A two-helix minibinder against a bacterial O-acetyl-ADP-ribose deacetylase

The target, a macro domain protein: MIIESGGDLLNDDAQALVNPVNTVGVMGKGLALQFKRAFPEVFDAYAKACAAGEVRPGRVFPVSLGEGRWVLNFPTKRHWRGKSRLQDIETGLDDLVRLAGELELTSIAVPPLGCGHGGLPWAQVRSLITEKLGGLPAEVRLYGPGTPGPPAGAARHRECRDGPSPRR

The starting binder, 64 residues long: MLNLTKEEASFLKGILYGAQFRLRKAYKKAKDEGASEGRIESLAARRKLVRELIRKVDEAKRAN

The predicted pose of the binder on its target:
């Protein structure tokens, strides 16, 4: 079951929170930076796993929060400067389905995977998330890329098309 | 009929997530150590019950 959600994903009471990451060990912008600030121990485990080559596209890297809750680090970019690939999202979603069963997850909060700095169109990513996760017994709380209001009139809301930003 | 506020439901789910986590660990440990079939079945039944309770708490929250 997929429920459209709004607001701050980090405040969701879901059993698992999905964190969009790269594979090189940097949580420097956007939602990933918010995860690093809220859960420094998750960043430490993620960075160590990246250094060991254990964080790869198409594989979700779970980190326990200790109380039966999880952060699921989902690689959406191979490098923080690069773009997302829809196939990496698709393969990653297949692995998320596997983990949801293994961990017996009852609810999962999912961000717009690969849509911000990754540049993928939200409509395609939303359709893929719905297709892959819609059959899970878990409740999927799907967060959109912008304001919760309707995105009527296609140009009002930026899709997840943001190029890499130069760092200041 | 049990009516739960958002805060009460979130608190109960925190407790239930912890119980689920501990039962999953106990189940894995029991299997790894070759525990009796009766103990393994009891742990599996309790894991299922906890999942059903979490679902019921979420349903009660949505009804209110």
């Amino acid at each position: 079951m997929i429920i459209e959600s709004g607001g701050d994903l980090l405040n969701d009471d879901a059993q698992a929170l999905v964190n969009p990451v790269n594979t090189v060990g940097v949580m420097g912008k956007g939602l990933a930076l918010q995860f690093k600030r809220a859960f420094p121990e998750v960043f430490d485990a993620y960075a160590k796993a990246c250094a060991a080559g254990e964080v790869r596209p198409g594989r979700v890297f779970p980190v326990s929060l200790g109380e039966g809750r999880w952060v699921l680090n989902f690689p959406t970019k191979r490098h923080w400067r690069g773009k997302s690939r829809l196939q990496d999202i698709e393969t990653g979603l297949d692995d998320l389905v596997r983990l949801a069963g293994e961990l017996e997850l009852t609810s999962i909060a999912v961000p717009p995977l690969g849509c911000g700095h990754g540049g993928l169109p939200w409509a395609q990513v939303r359709s893929l998330i719905t297709e892959k996760l819609g059959g899970l017994p878990a409740e999927v709380r799907l967060y959109g890329p912008g304001t919760p209001g309707p995105p009527a009139g296609a140009a009002r809301h930026r899709e997840c098309r943001d190029g890499p930003s130069p760092r200041r | 009929m049990l009516n739960l506020t958002k805060e009460e439901a979130s608190f109960l789910k925190g407790i239930l997530y912890g119980a689920q986590f501990r039962l999953r660990k106990a189940y894995k440990k029991a299997k790894d150590e070759g525990a009796s079939e009766g103990r393994i079945e009891s742990l599996a039944a309790r894991r299922k019950l906890v999942r059903e309770l979490i679902r019921k708490v979420d349903e009660a929250k949505r009804a209110n």

The site consists largely of target loops, including D13 to Q15, E67 and G68, and E104 to T106, alongside strand residues R69, S107, E139 and R141. Both binder helices lie against it. All structures and binding outcomes here come from computation, not measurement. Each candidate is made from, and compared with, the best design so far, called the working design.

The first candidate carries Y17->A. This tyrosine, on the first helix, packs against target A14, Q15, G68 and R69, and hydrogen-bonds to target S107 and the backbone of D13 and Q15. Basically, the change pushes predicted binding downward. No reliable pose emerges, probably because a methyl group cannot fill the space the ring leaves.

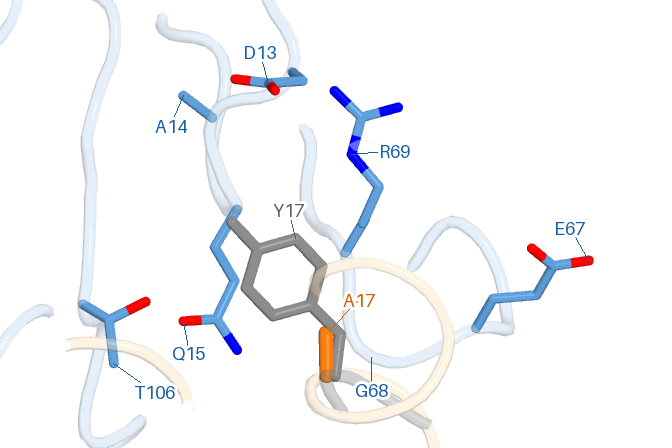
Y17->A overlaid on the earlier pose near target D13 to Q15 and E67 to R69, with the old side chain gray, the new one orange and target residues blue. Here and below, any dashes link polar atoms that lie close in one sampled model; a bond that most other predictions lack is treated as absent in the text.

Next is R24->K, at a first-helix arginine that hydrogen-bonds to the backbone of target E102. The predicted consequence is strengthened binding, and this becomes the working design. The lysine keeps that bond and also rests against target E104, so the shorter cation may fit this acidic edge more closely.

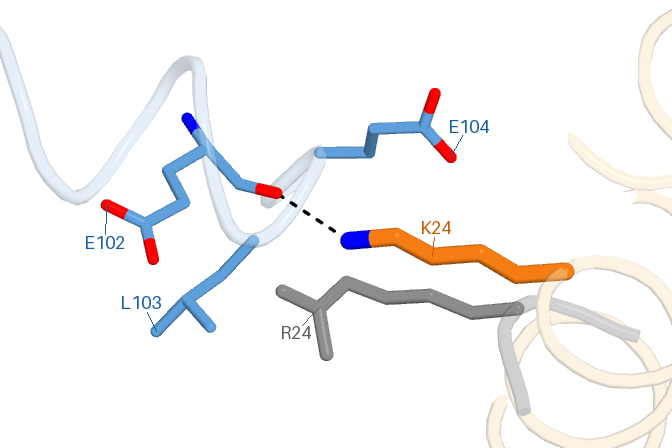
R24->K beside target E102, L103 and E104.

F21->D/R47->K alters a phenylalanine lying against target G68 and a second-helix arginine salt-bridged to target E104. The expectation is that the pair strengthens binding, and both changes are carried forward. The new residues keep those contacts, while binder K24 gains a hydrogen bond to the target backbone at L103, and binder R51 gains bonds to it at E104 and L105. Closer seating on this loop may explain the gain, though neither change can be credited alone.

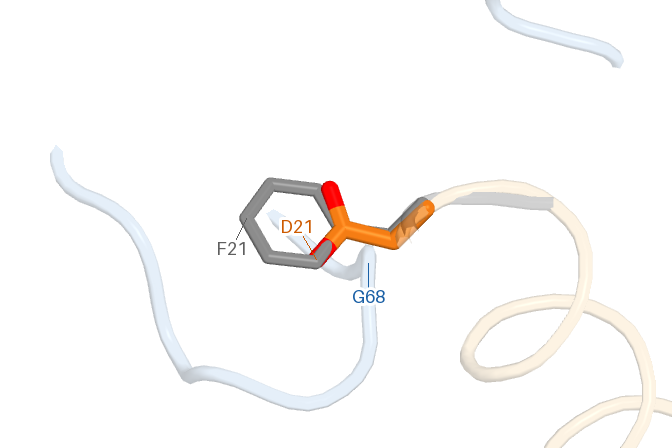
F21->D beside target G68.

In R22->K/R62->L, binder R22 only grazes target E67, while R62, near the end of the second helix, packs against target I3 and pairs with E139. The predicted binding outlook is negative, and the pair is dropped. Neither new residue holds a lasting contact, and the lost salt bridge is a plausible cause.

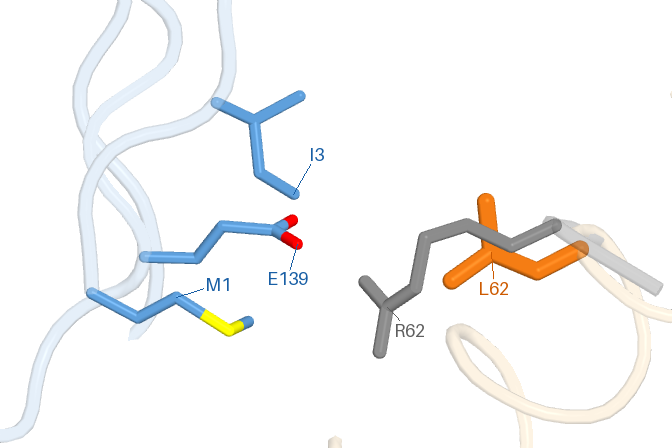
R62->L near target M1, I3 and E139.

K13->R/I54->V/D58->N spans both helices. Binder K13 pairs with target D13 near the like-charged R141, I54 rests on target T106, and D58 pairs with target R141 near the acidic D13 and E139. It would seem that the trio leaves predicted affinity far lower. It is rejected, and without a dependable pose the loss cannot be traced to any one of these conservative changes.

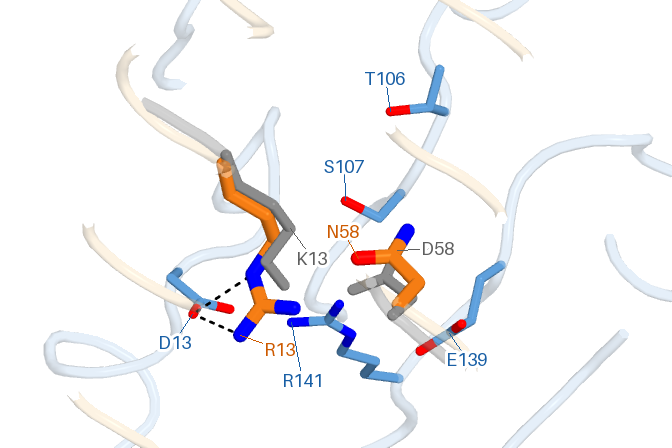
K13->R and D58->N near target D13, E139 and R141.

Y17->W/D21->M replaces the tyrosine between the target's Q15 and G68 loops and the aspartate against G68. In essence, the pair pushes computed binding downward and is not kept. Tryptophan still packs against target A14, Q15 and R69, but loses G68 and the tyrosine's hydrogen bonds, while methionine only brushes G68. Binder G18 also loses its backbone hydrogen bond to target E67, suggesting that the added bulk holds the helix off this loop.

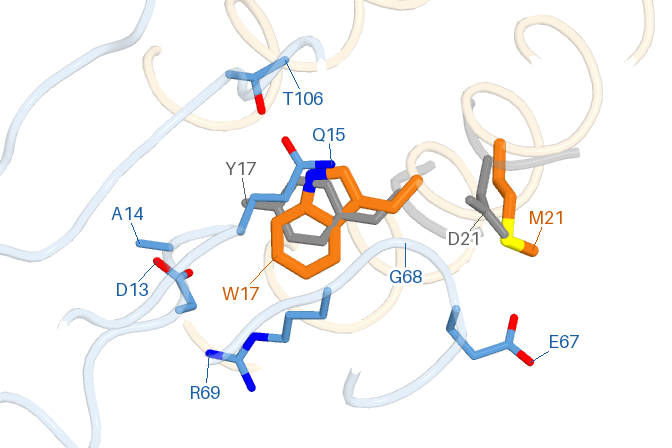
Y17->W and D21->M near target Q15, E67, G68 and R69.

S10->D/K48->D changes a first-helix serine that packs against and hydrogen-bonds to target D13, and a second-helix lysine with no lasting target contact. The predicted consequence is greatly weakened binding, so the working design stands. The model finds no convincing pose. An aspartate facing target D13 would be repelled, although the charge reversal at binder position 48 may also matter.

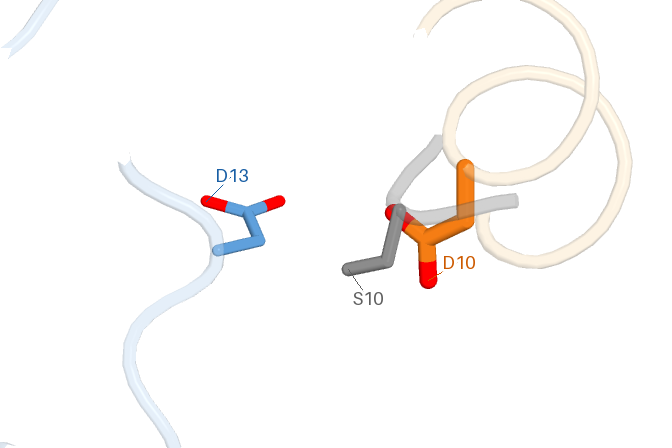
S10->D beside target D13.

Y17->F/R22->N removes the hydroxyl from the closely packed tyrosine and replaces the arginine skimming target E67. The calculation suggests that this leaves binding essentially unchanged, and it is not adopted. Phenylalanine retains the packing on target A14, Q15, G68 and R69 without the hydrogen bonds, and asparagine makes no stable contact. The ring's fit therefore appears to count for more than its hydroxyl.

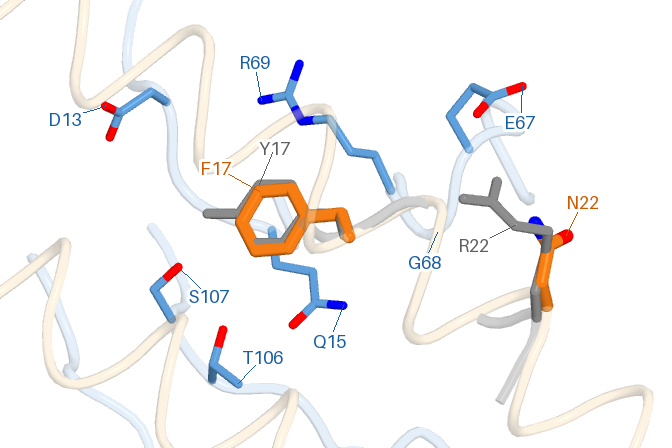
Y17->F and R22->N near target Q15, E67, G68 and R69.

Y17->S keeps a hydroxyl but removes the ring lying between the target loops. The predicted outlook is strongly negative, and the tyrosine stays. As with alanine, no trustworthy pose appears, which supports the view that this position needs a broad packing surface.

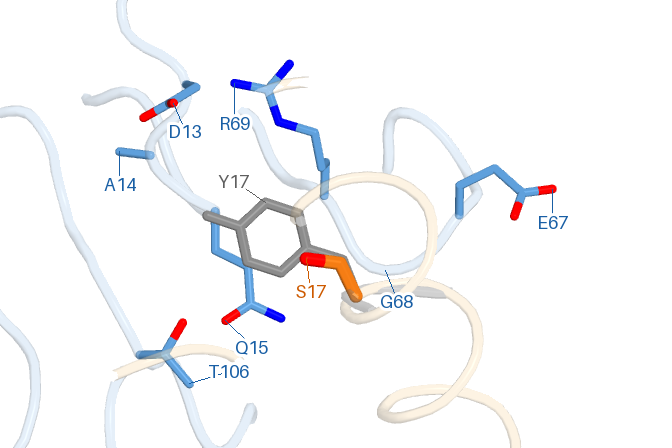
Y17->S overlaid on the earlier pose near target A14, Q15, G68 and R69.

Y17->R/K24->Y/D58->Y changes that same ring, the lysine against target L103 and E104, and the aspartate paired with target R141. Modelled affinity appears to end up far lower, and all three are discarded. The pose is uncertain. Losing the ring could be enough, but the other changes also disturb polar contacts.

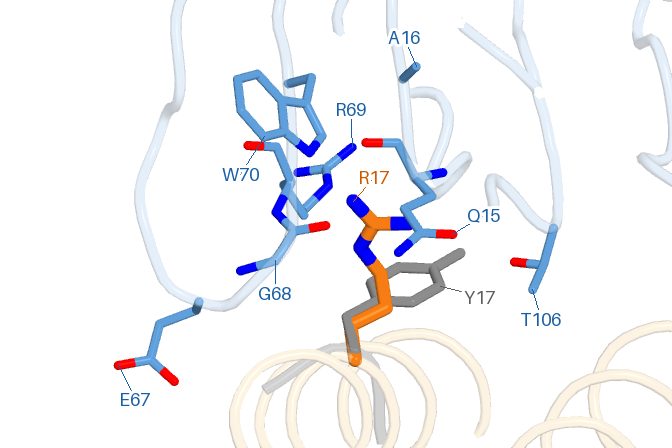
Y17->R overlaid on the earlier pose near target Q15, G68 and R69.

D21->R/K24->R puts arginines in place of the aspartate on target G68 and the lysine on target L103 and E104. Put simply, this pushes predicted binding down, and the working design is retained. Binder R21 only skims target E67 and G68, while R24 keeps the bond to the L103 backbone but no longer packs on that residue. Binder S10 loses contact with target D13, hinting that the larger side chains shift the first helix.

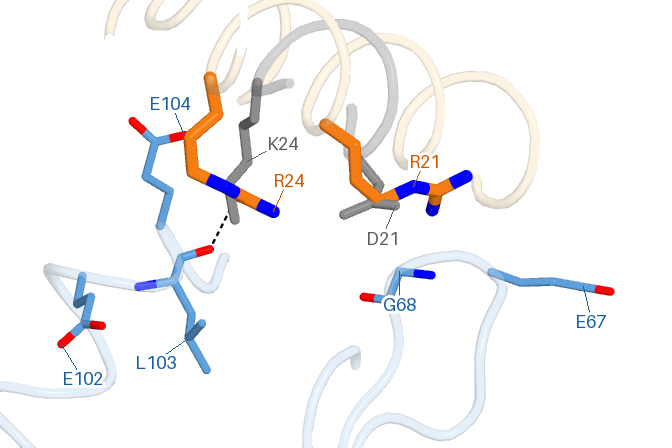
D21->R and K24->R near target E67, G68, L103 and E104.

F11->A/K13->L/R55->F alters the lysine paired with target D13 and two residues, one on each helix, with no persistent target contact. The computed consequence is strengthened binding, giving a new working design. Binder F55 now packs against target T106 and P137, L13 just grazes target D13, and A11 remains out of contact. New nonpolar packing and one less positive charge near target R141 may outweigh the lost salt bridge and binder R51's lost bond to the target E104 backbone. The separate contributions are unknown.

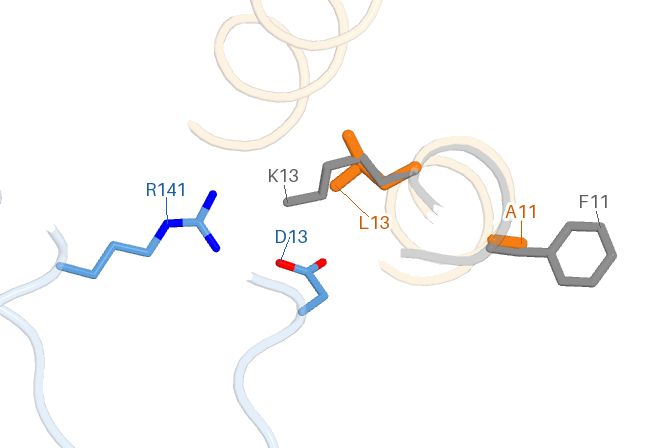
K13->L and F11->A, with target D13 and R141.

Y17->R/D58->V/K61->V replaces the tyrosine between the target loops and the second-helix residues that pair with target R141 and D13, respectively. The expectation is that this weakens binding severely, and it is set aside. No credible pose results, perhaps because the ring and the ion pairs disappear together.

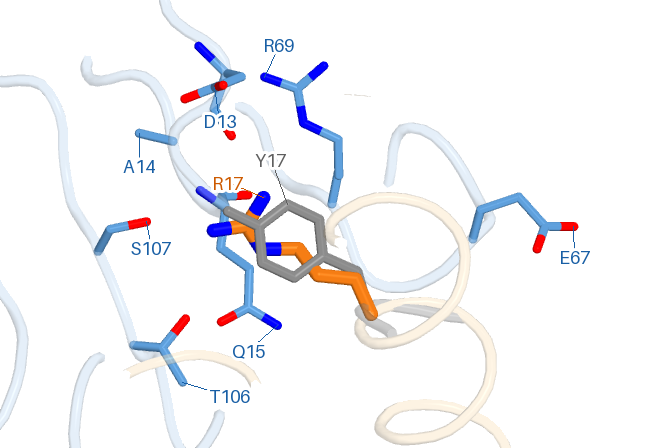
Y17->R overlaid on the earlier pose near target A14, Q15 and R69.

R22->G/F55->H changes the arginine at the edge of target E67 and the phenylalanine on target T106 and P137. The predicted outlook is strongly negative, so neither is kept. With the pose unresolved, the cause remains open: histidine may be too polar for this patch, and glycine may loosen the first helix.

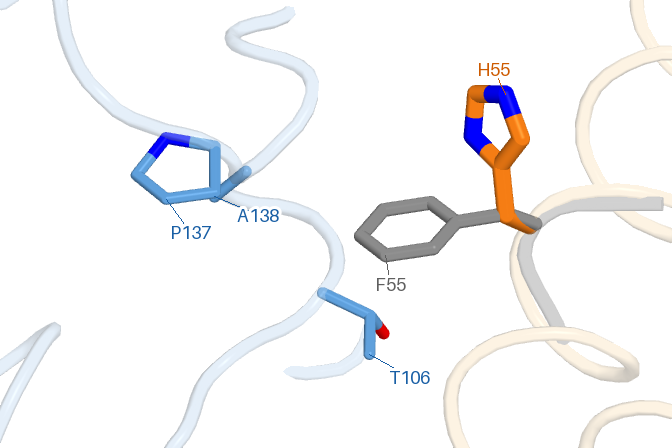
F55->H overlaid on the earlier pose near target T106, P137 and A138.

In Q20->L/K47->Y, the binder's glutamine hydrogen-bonds to target Q15 and the E104 backbone, and its lysine pairs with the E104 side chain. The pair seems to leave predicted affinity far lower and is rejected. The binder takes a different pose, with leucine lightly touching target S64 and W70, and tyrosine target V63 and S64. The original polar contacts probably help to fix its position.

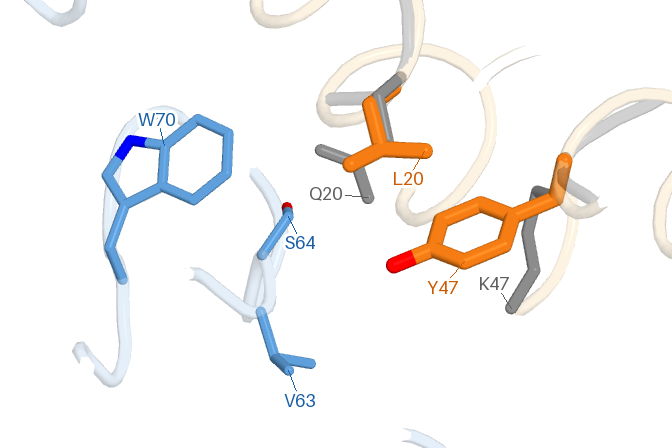
Q20->L and K47->Y near target V63, S64 and W70, with the old binder overlaid on the new pose.

D58->N, on its own, neutralizes the aspartate that pairs with target R141 between the acidic D13 and E139. Basically, it pushes predicted binding upward, and it joins the working design. Asparagine hydrogen-bonds to target R141, and binder R62 gains packing against target M1. The amide presumably keeps a link to the arginine while escaping repulsion from its neighbors. The earlier loss with K13->R/I54->V/D58->N thus more likely reflects the other changes or their context.

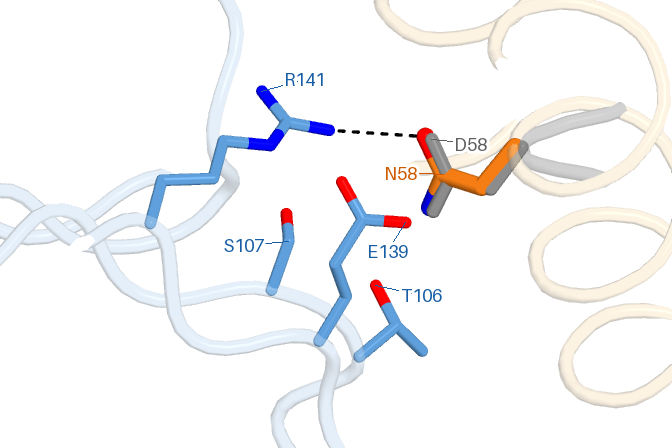
D58->N near target E139 and R141, with the old binder overlaid on the new pose.

E7->T changes a first-helix glutamate that has no regular target contact. The predicted consequence is preserved binding, and the working design stays as it is. Threonine also makes no lasting contact, consistent with a position outside the interface.

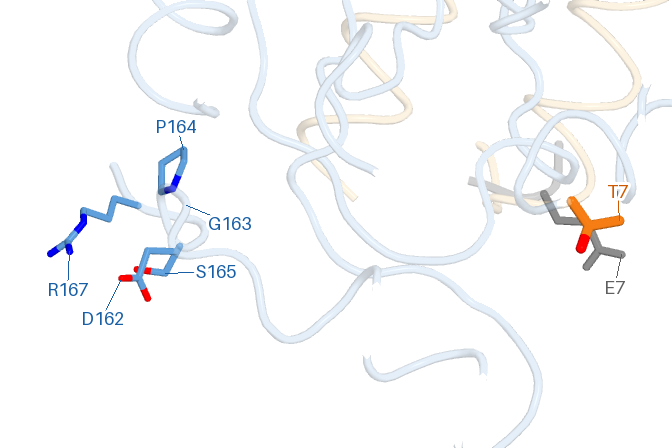
E7->T with target D162 to S165 and R167.

The best design overall carries F11->A/K13->L/F21->D/R24->K/R47->K/R55->F/D58->N. It has a confidently modelled interface and is predicted to bind far better than the start.

Its sequence: MLNLTKEEASALLGILYGAQDRLKKAYKKAKDEGASEGRIESLAARKKLVRELIFKVNEAKRAN

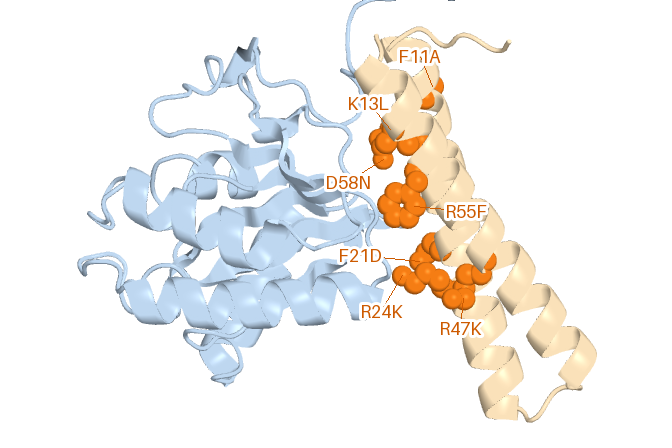
The final complex, with the target pale blue, the binder pale orange and side chains that differ from the start as orange spheres.

For this target, the predictions favor a tyrosine or phenylalanine at binder position 17, lying against target A14, Q15, G68 and R69. Small residues there fare poorly, as do the combinations containing tryptophan or arginine. Nearby, they favor a compact residue at 21 and lysine over arginine at 24. On the second helix, they favor a neutral amide at 58 facing target R141, and support nonpolar packing from I54 and F55 on the target's T106 and P137 patch.

The acidic parts of the site appear to want hydrogen-bond donors and cations: binder S10 and K61 for target D13, Q20 and K47 around target E104, and R62 for target E139, though this evidence comes from combined changes. The predictions argue against stripping out these polar partners, placing an acid beside the target's carboxylates, or crowding its G68 loop.